User: What chemical problem does this site on the copper chaperone CopZ from Carnobacteriaceae pose for an antibody?

Advisor: It is a largely helical, polar surface, rich in acidic side chains but with an arginine among them. A binder must accommodate both charges and make up for the water it displaces. Every structure and outcome here is computed, and none is measured.

User: The target sequence is: MRKEITIEGMKCEGCSNAVKQRFLGVEGVNDVVVNLEAKSALIEGNSAIDENELRESLSDTNYSVVGIKEMDA

The starting Fv is: VH: QVQLVQSGAEVKKPGSSVKVSCKASGGTLSNSRVSWVRQAPGQGLEWMGGIHLIDGITNYAQKFQGRVTITADESSAYMELSSLRSEDTAVYYCATGPRGRPGKYFQYWGQGTLVTVSS VL: DIQMTQSPSTLSASVGDRVTITCRASQNVKYFLAWYQQKPGKAPNLLIYKADKLGTGVPSRFSGSGSGTEFTLTISSLQPDDLATYYCQQYSKTTTFGQGTKVEVK

Co-folded model of the target and the binder:
Amino acid sequence: MRKEITIEGMKCEGCSNAVKQRFLGVEGVNDVVVNLEAKSALIEGNSAIDENELRESLSDTNYSVVGIKEMDA
Amino acid sequence: QVQLVQSGAEVKKPGSSVKVSCKASGGTLSNSRVSWVRQAPGQGLEWMGGIHLIDGITNYAQKFQGRVTITADESSAYMELSSLRSEDTAVYYCATGPRGRPGKYFQYWGQGTLVTVSS
Amino acid sequence: DIQMTQSPSTLSASVGDRVTITCRASQNVKYFLAWYQQKPGKAPNLLIYKADKLGTGVPSRFSGSGSGTEFTLTISSLQPDDLATYYCQQYSKTTTFGQGTKVEVK
């Protein structure tokens, strides 16, 4: 399972690491690759990933999930 | 397991400030969210604010905005409350969730620090 | 702010009774709801997170249910050790606690 997450508010390398680490805490997420320039994160897991937990992981920040797209390799 | 140890009880005068510390003894606070929750005598639990150590982002309850400052380093978190009033007499707890989890719920609690504000 | 209202404020029950405590949120908090037990003179202990997940080491007689705005903590068979005050907490954006429910064991 792969998802592309579009995120507003990421402006620096520290921001992208923070998003990466917060997403890695979500159940079912095994890997996170953040692309700061594209304002996106690619997440991978081998079980269902709860989109509400992804949003909640950032809910106390100025970053926000603005789109979630299922990916096929 | 994380064990949170807080600084000792304090007696303060109105108008002064207090700074309470919270230290992790079974590991570090890195990648942790630390919150401060107080409880006045005979009253319920009241969240004051918190800090996420991965990025230093703080959030404060509206009631305490402007009076509370929460800071942290790798092993300790601190809560400073200014312009103290008698209504600020309470036990102050630090609390954290499971390491590396995004939820803002509290699995680990410090022992509490009594702050008494009296004239 | 999201208001959390618990009911009842106090209750008294016998050992072995099924006890139910409710918590109502003023806004939809999805499943971002936790329950705590606090005994006199001690820090709270986590019972339930994500509305229905047991915390580490919590006896199976405790269970949680609900989503959105209505939540329930159930103690299937009340024990003497369950004398405490119970709090719900929403954590969907900020954090707000309910006012507490004091449980007395007859």

How do the two meet?

Advisor: Numbering runs sequentially along each chain. HC and LC mark the binder's heavy and light chains, and unmarked residues are the target's. CDR-H1 and CDR-H2 face the region around Arg22 and Asp60, CDR-H3 reaches from Gly25 to Ser59, and the light chain covers Asp50 through Glu56. The starting design is the first baseline.

User: What does HC Arg33Lys/Gly100Thr do?

Advisor: Predicted affinity holds level, so the baseline stays. In CDR-H1, HC Lys33 keeps the salt bridge to Asp60 without arginine's close approach to the like-charged Arg22. Position 100 of CDR-H3 only grazes Gly25 with either residue. New polar contacts appear elsewhere, but HC Pro102 loses some packing, so gains and losses may cancel.

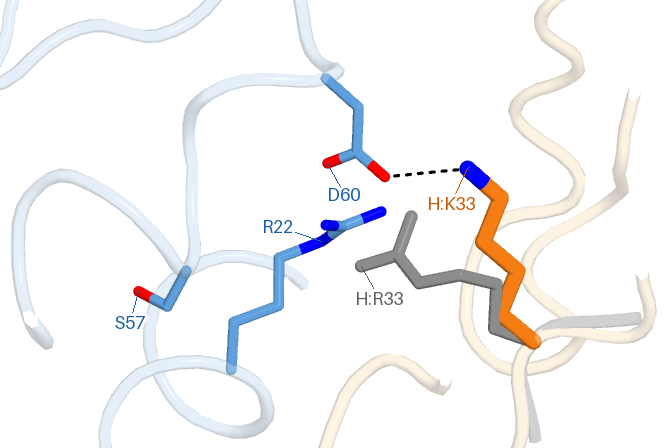
HC Arg33Lys is shown with the old side chain in gray, the new one in orange, and target Arg22, Ser57 and Asp60 in blue. Here and below, any dashes link polar atoms that lie close in one sampled model; some don't hold up in repeat predictions, and the text doesn't count them.

User: And HC His52Phe, in CDR-H2?

Advisor: It is expected to help, and becomes the baseline. Both rings rest against Arg22, but phenylalanine plausibly offers a better face for a cation and costs less to remove from water. HC Lys104 also gains a hydrogen bond to the Glu56 backbone, while HC Ile54 loses contact with Ala18.

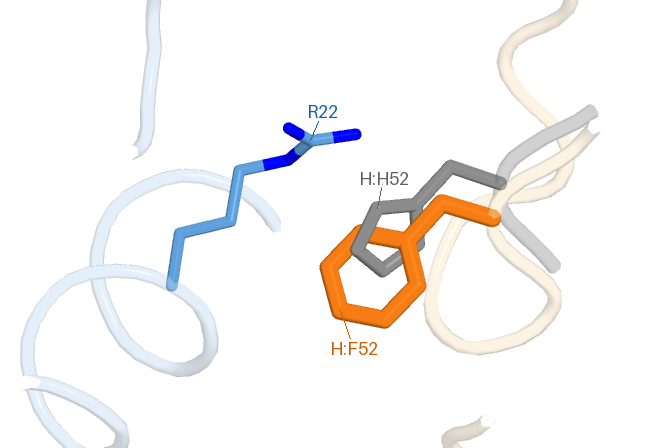
HC His52Phe is shown beside target Arg22.

User: What about HC Ile57Thr, in the same loop?

Advisor: Predicted affinity falls, and the baseline stands. Isoleucine lies against Thr61 and Tyr63, whereas threonine gives up both and only brushes Arg22 and Asp60. The smaller, more polar side chain probably cannot cover that patch.

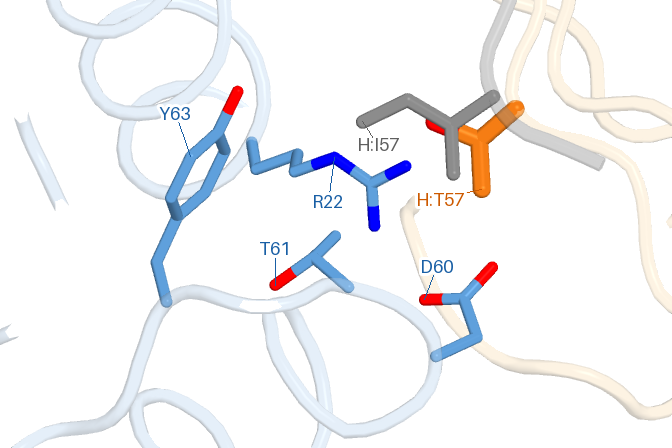
HC Ile57Thr is shown with target Arg22, Asp60, Thr61 and Tyr63.

User: How does HC Arg33Phe/Ile57Tyr fare?

Advisor: It is predicted to be very harmful and is dropped. No reliable binding geometry emerges, so the new contacts are unknown. Phenylalanine cannot form HC Arg33's salt bridge to Asp60, and tyrosine may be too bulky beside Thr61 and Tyr63. Either could be responsible.

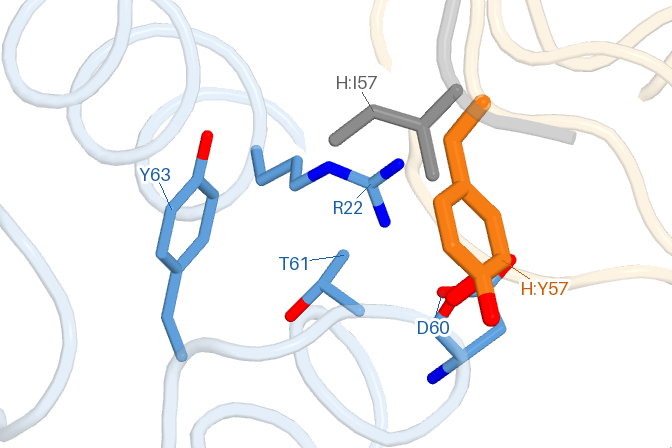
HC Ile57Tyr is shown with target Arg22, Asp60, Thr61 and Tyr63.

User: What follows from HC Asp55Asn with LC Tyr31His/Phe32His?

Advisor: The predicted effect is strongly negative, leaving the baseline unchanged and the variant without a dependable placement. In CDR-H2, asparagine removes the charge that pairs with Arg22. In CDR-L1, the tyrosine hydrogen bonds to Asp50 and the phenylalanine covers Asn52, Glu53 and Glu56, jobs that smaller histidines may do poorly. The three effects cannot be separated.

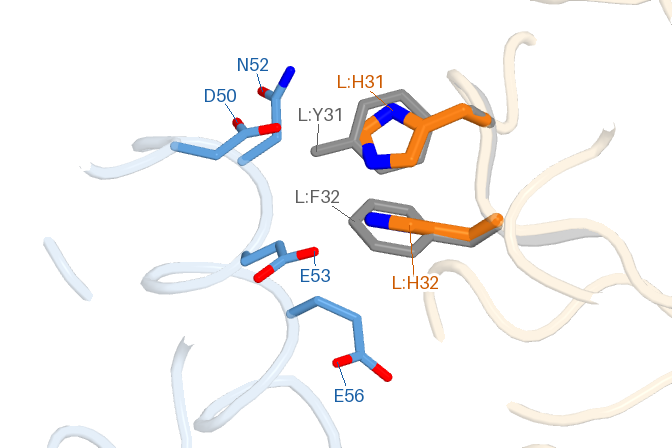
LC Tyr31His/Phe32His is laid onto the earlier design's pose, with target Asp50, Asn52, Glu53 and Glu56.

User: And HC Pro102His with LC Lys30Thr/Lys50Asn?

Advisor: This variant is expected to hurt, so it is set aside. The CDR-H3 proline nestles against Gly25, Val26 and Ser57, while histidine contacts Glu53 instead. LC Thr30 loses the lysine's hydrogen bond to Asn52, and LC Asn50, in CDR-L2, loses salt bridges to Glu27 and Glu53. Lost packing and lost charge pairing may both contribute.

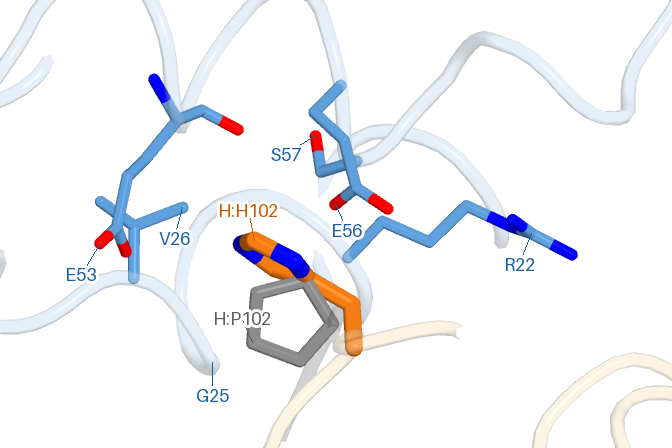
HC Pro102His is shown with nearby target residues, including Gly25, Val26, Glu53 and Ser57.

User: What happens with HC Gln107Gly and LC Lys30Ile/Lys93Arg?

Advisor: Predicted affinity rises, and all three are carried forward. LC Ile30 still leans on Asn52, without the hydrogen bond. LC Tyr31 now supplies one, and LC Lys50 gains a salt bridge to Asp50. LC position 93, in CDR-L3, skims Ser59 before and after, while HC position 107, in CDR-H3, has no lasting contact. The light chain may settle better on this acidic edge, but no single substitution can be credited.

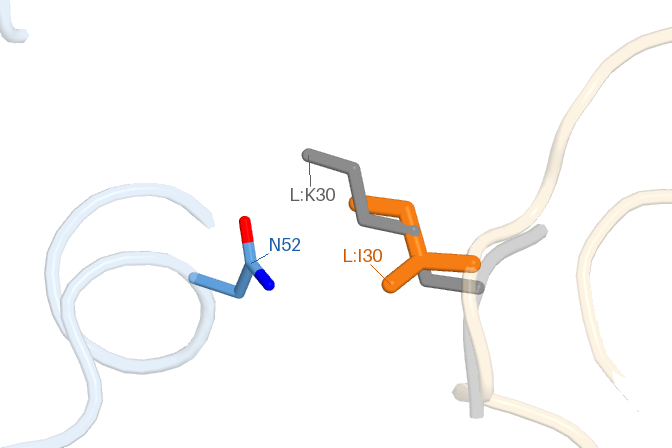
LC Lys30Ile is shown beside target Asn52.

User: What about LC Tyr91Phe, in CDR-L3?

Advisor: The predicted effect is negative, so tyrosine stays. Either ring makes only glancing contact with Glu56. Although some packing is gained elsewhere, the new hydrogen bond to Asn52 and salt bridge to Asp50 disappear, as does HC Pro102's contact with Ser57. The hydroxyl may help position the surrounding loops.

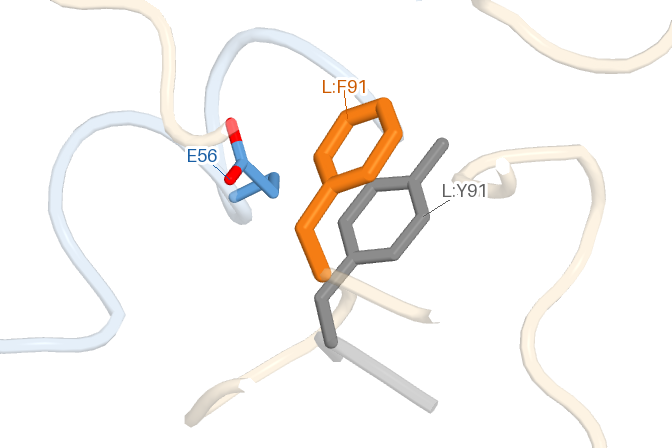
LC Tyr91Phe is shown beside target Glu56.

User: And HC Asn59Asp, in CDR-H2?

Advisor: It is predicted to be harmless but no help, and the baseline stays. Both side chains sit against Asp60. The contacts do not explain why two neighbouring acids are tolerated.

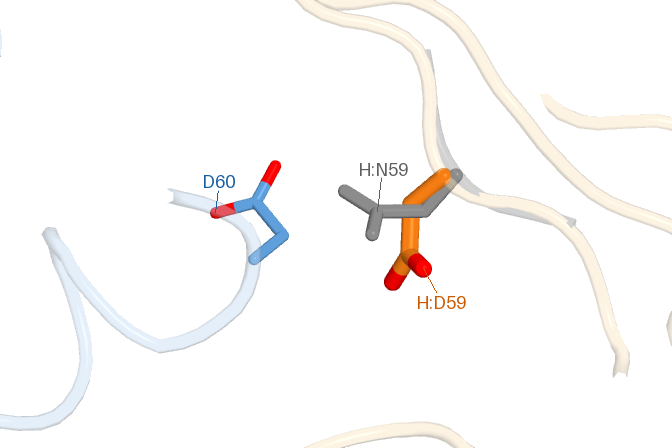
HC Asn59Asp is shown beside target Asp60.

User: How does HC Arg33Thr/Phe52Asp/Lys104His compare?

Advisor: Predicted affinity falls sharply, and the variant, which has no trustworthy modelled complex, is discarded. It removes the salt bridge to Asp60, the ring against Arg22, and the CDR-H3 lysine that pairs with Glu56 and hydrogen bonds to Ser59. Losing two cations and adding an acid probably suits this acidic surface badly.

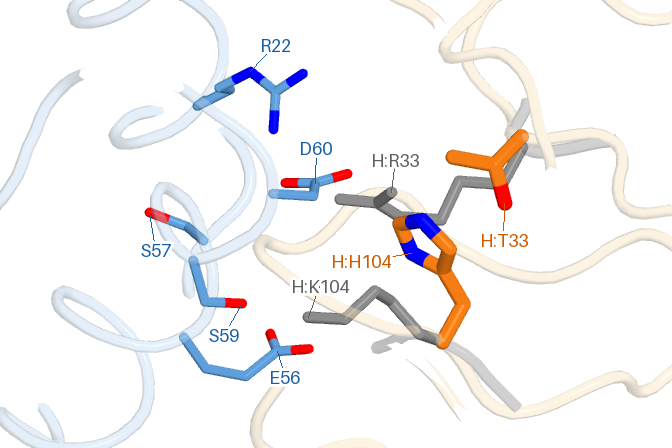
HC Arg33Thr/Lys104His is laid onto the earlier design's pose, with target Arg22, Glu56, Ser57, Ser59 and Asp60.

User: What does HC Asn31Gly/Gly100Phe do?

Advisor: The pair is predicted to be helpful and forms the new baseline. Position 31, in CDR-H1, makes no stable contact either way, and HC Phe100 merely grazes Gly25, as glycine does. However, the HC Lys104 backbone gains a hydrogen bond to Glu56, and LC Tyr91 now presses against that glutamate. This suggests an indirect effect through loop shape.

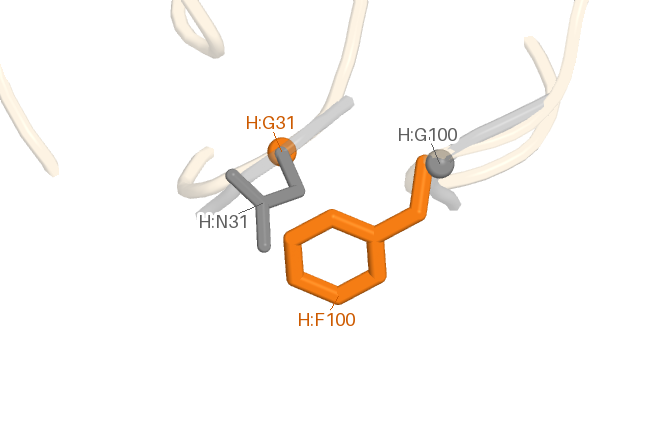
HC Asn31Gly/Gly100Phe is shown, with no target residue close enough to be drawn.

User: And HC Phe100Gly on its own?

Advisor: The reversal is expected to hurt, so phenylalanine remains. The faint contact with Gly25 persists, but LC Tyr91 no longer packs against Glu56. This isolates a contribution from HC Phe100, perhaps in bracing CDR-H3, and leaves that of HC Gly31 unknown.

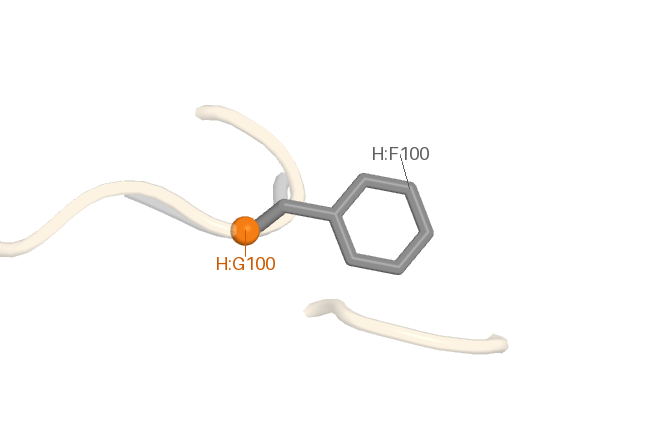
HC Phe100Gly is shown, with no target residue near enough to appear.

User: What about HC Phe52Tyr with LC Phe32Trp/Tyr91Ala?

Advisor: The predicted effect is heavily negative, and the baseline holds. HC Tyr52 still meets Arg22, but LC Trp32 keeps only Glu53 and Glu56, losing Asn52, and LC Ala91 hardly reaches Glu56. HC Pro102 leaves Gly25 and Val26, and HC Gly103 loses its backbone hydrogen bond to Glu56. CDR-H3 seems displaced, though the cause is not isolated.

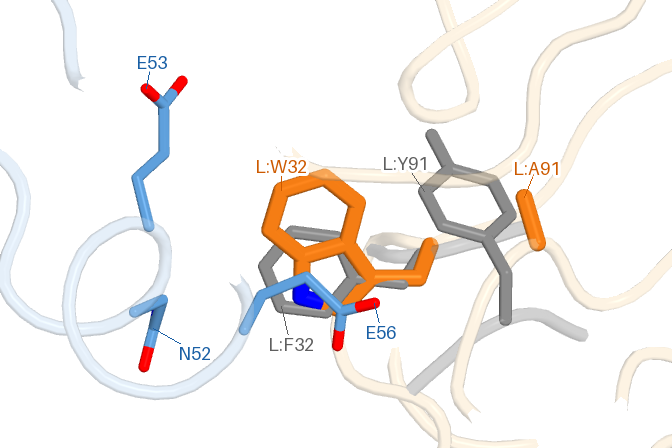
LC Phe32Trp/Tyr91Ala is shown with target Asn52, Glu53 and Glu56.

User: And HC Gly103Ala/Lys104Glu with LC Phe32Val?

Advisor: This is expected to hurt badly and is not kept. The model finds no convincing way to seat it. All three original residues engage Glu56: glycine through its backbone, lysine through a salt bridge and hydrogen bonds, and phenylalanine through packing. Glutamate near Glu56 and Asp60 would likely be repelled, but the added methyl and the lost ring could also matter.

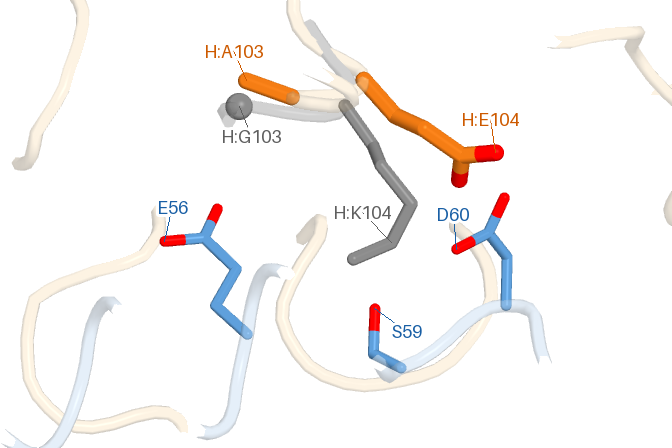
HC Gly103Ala/Lys104Glu is shown with target Glu56, Ser59 and Asp60.

User: What does LC Phe32Trp do alone?

Advisor: Predicted affinity is about unchanged, so the baseline keeps phenylalanine. Tryptophan covers the same Asn52, Glu53 and Glu56, suggesting room for a larger ring. The earlier loss with tryptophan therefore probably comes from HC Phe52Tyr, LC Tyr91Ala or the combination.

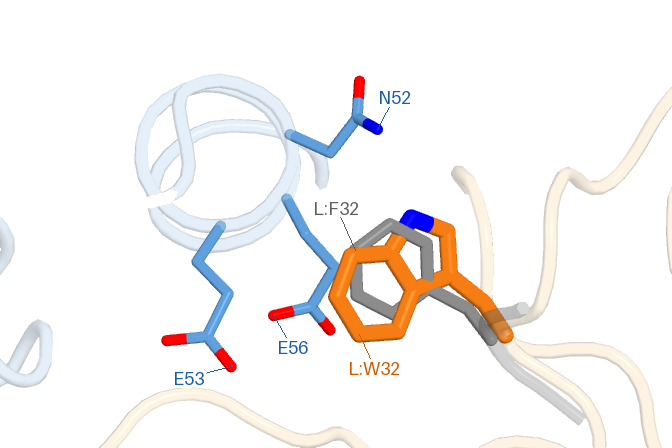
LC Phe32Trp is shown with target Asn52, Glu53 and Glu56.

User: Which design is best overall?

Advisor: It carries HC Asn31Gly/His52Phe/Gly100Phe/Gln107Gly and LC Lys30Ile/Lys93Arg. Its predicted affinity is far above the start's, and its interface is modelled with confidence.

Its sequence is: VH: QVQLVQSGAEVKKPGSSVKVSCKASGGTLSGSRVSWVRQAPGQGLEWMGGIFLIDGITNYAQKFQGRVTITADESSAYMELSSLRSEDTAVYYCATGPRFRPGKYFGYWGQGTLVTVSS VL: DIQMTQSPSTLSASVGDRVTITCRASQNVIYFLAWYQQKPGKAPNLLIYKADKLGTGVPSRFSGSGSGTEFTLTISSLQPDDLATYYCQQYSRTTTFGQGTKVEVK

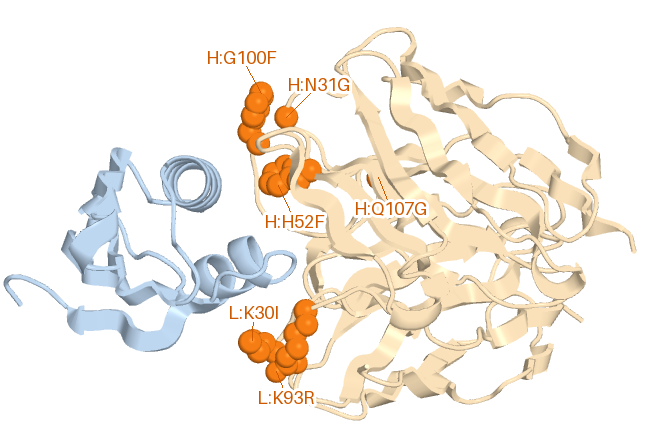
The whole final complex is shown with the target in pale blue, the binder in pale orange, and side chains that differ from the start as orange spheres.

User: What does this target want from a binder?

Advisor: The predictions favor cations facing its acids: HC Lys104 at Glu56, HC Arg33 or perhaps lysine at Asp60, and LC Lys50 at Glu53. Arg22 is met by an acid, HC Asp55, and a ring, HC Phe52. The charge pairs are less certain, since they change only alongside other substitutions.

For packing, they favor nonpolar HC Ile57 against Thr61 and Tyr63, compact HC Pro102 against Gly25 and Val26, and a large aromatic at LC position 32, with LC Tyr31 hydrogen bonding to Asp50. HC Phe100 and the hydroxyl of LC Tyr91 appear to support the interface indirectly.

They disfavor a small polar residue at HC position 57, glycine at HC position 100, and combinations that remove or reverse the paired charges, especially while shrinking the contacting rings.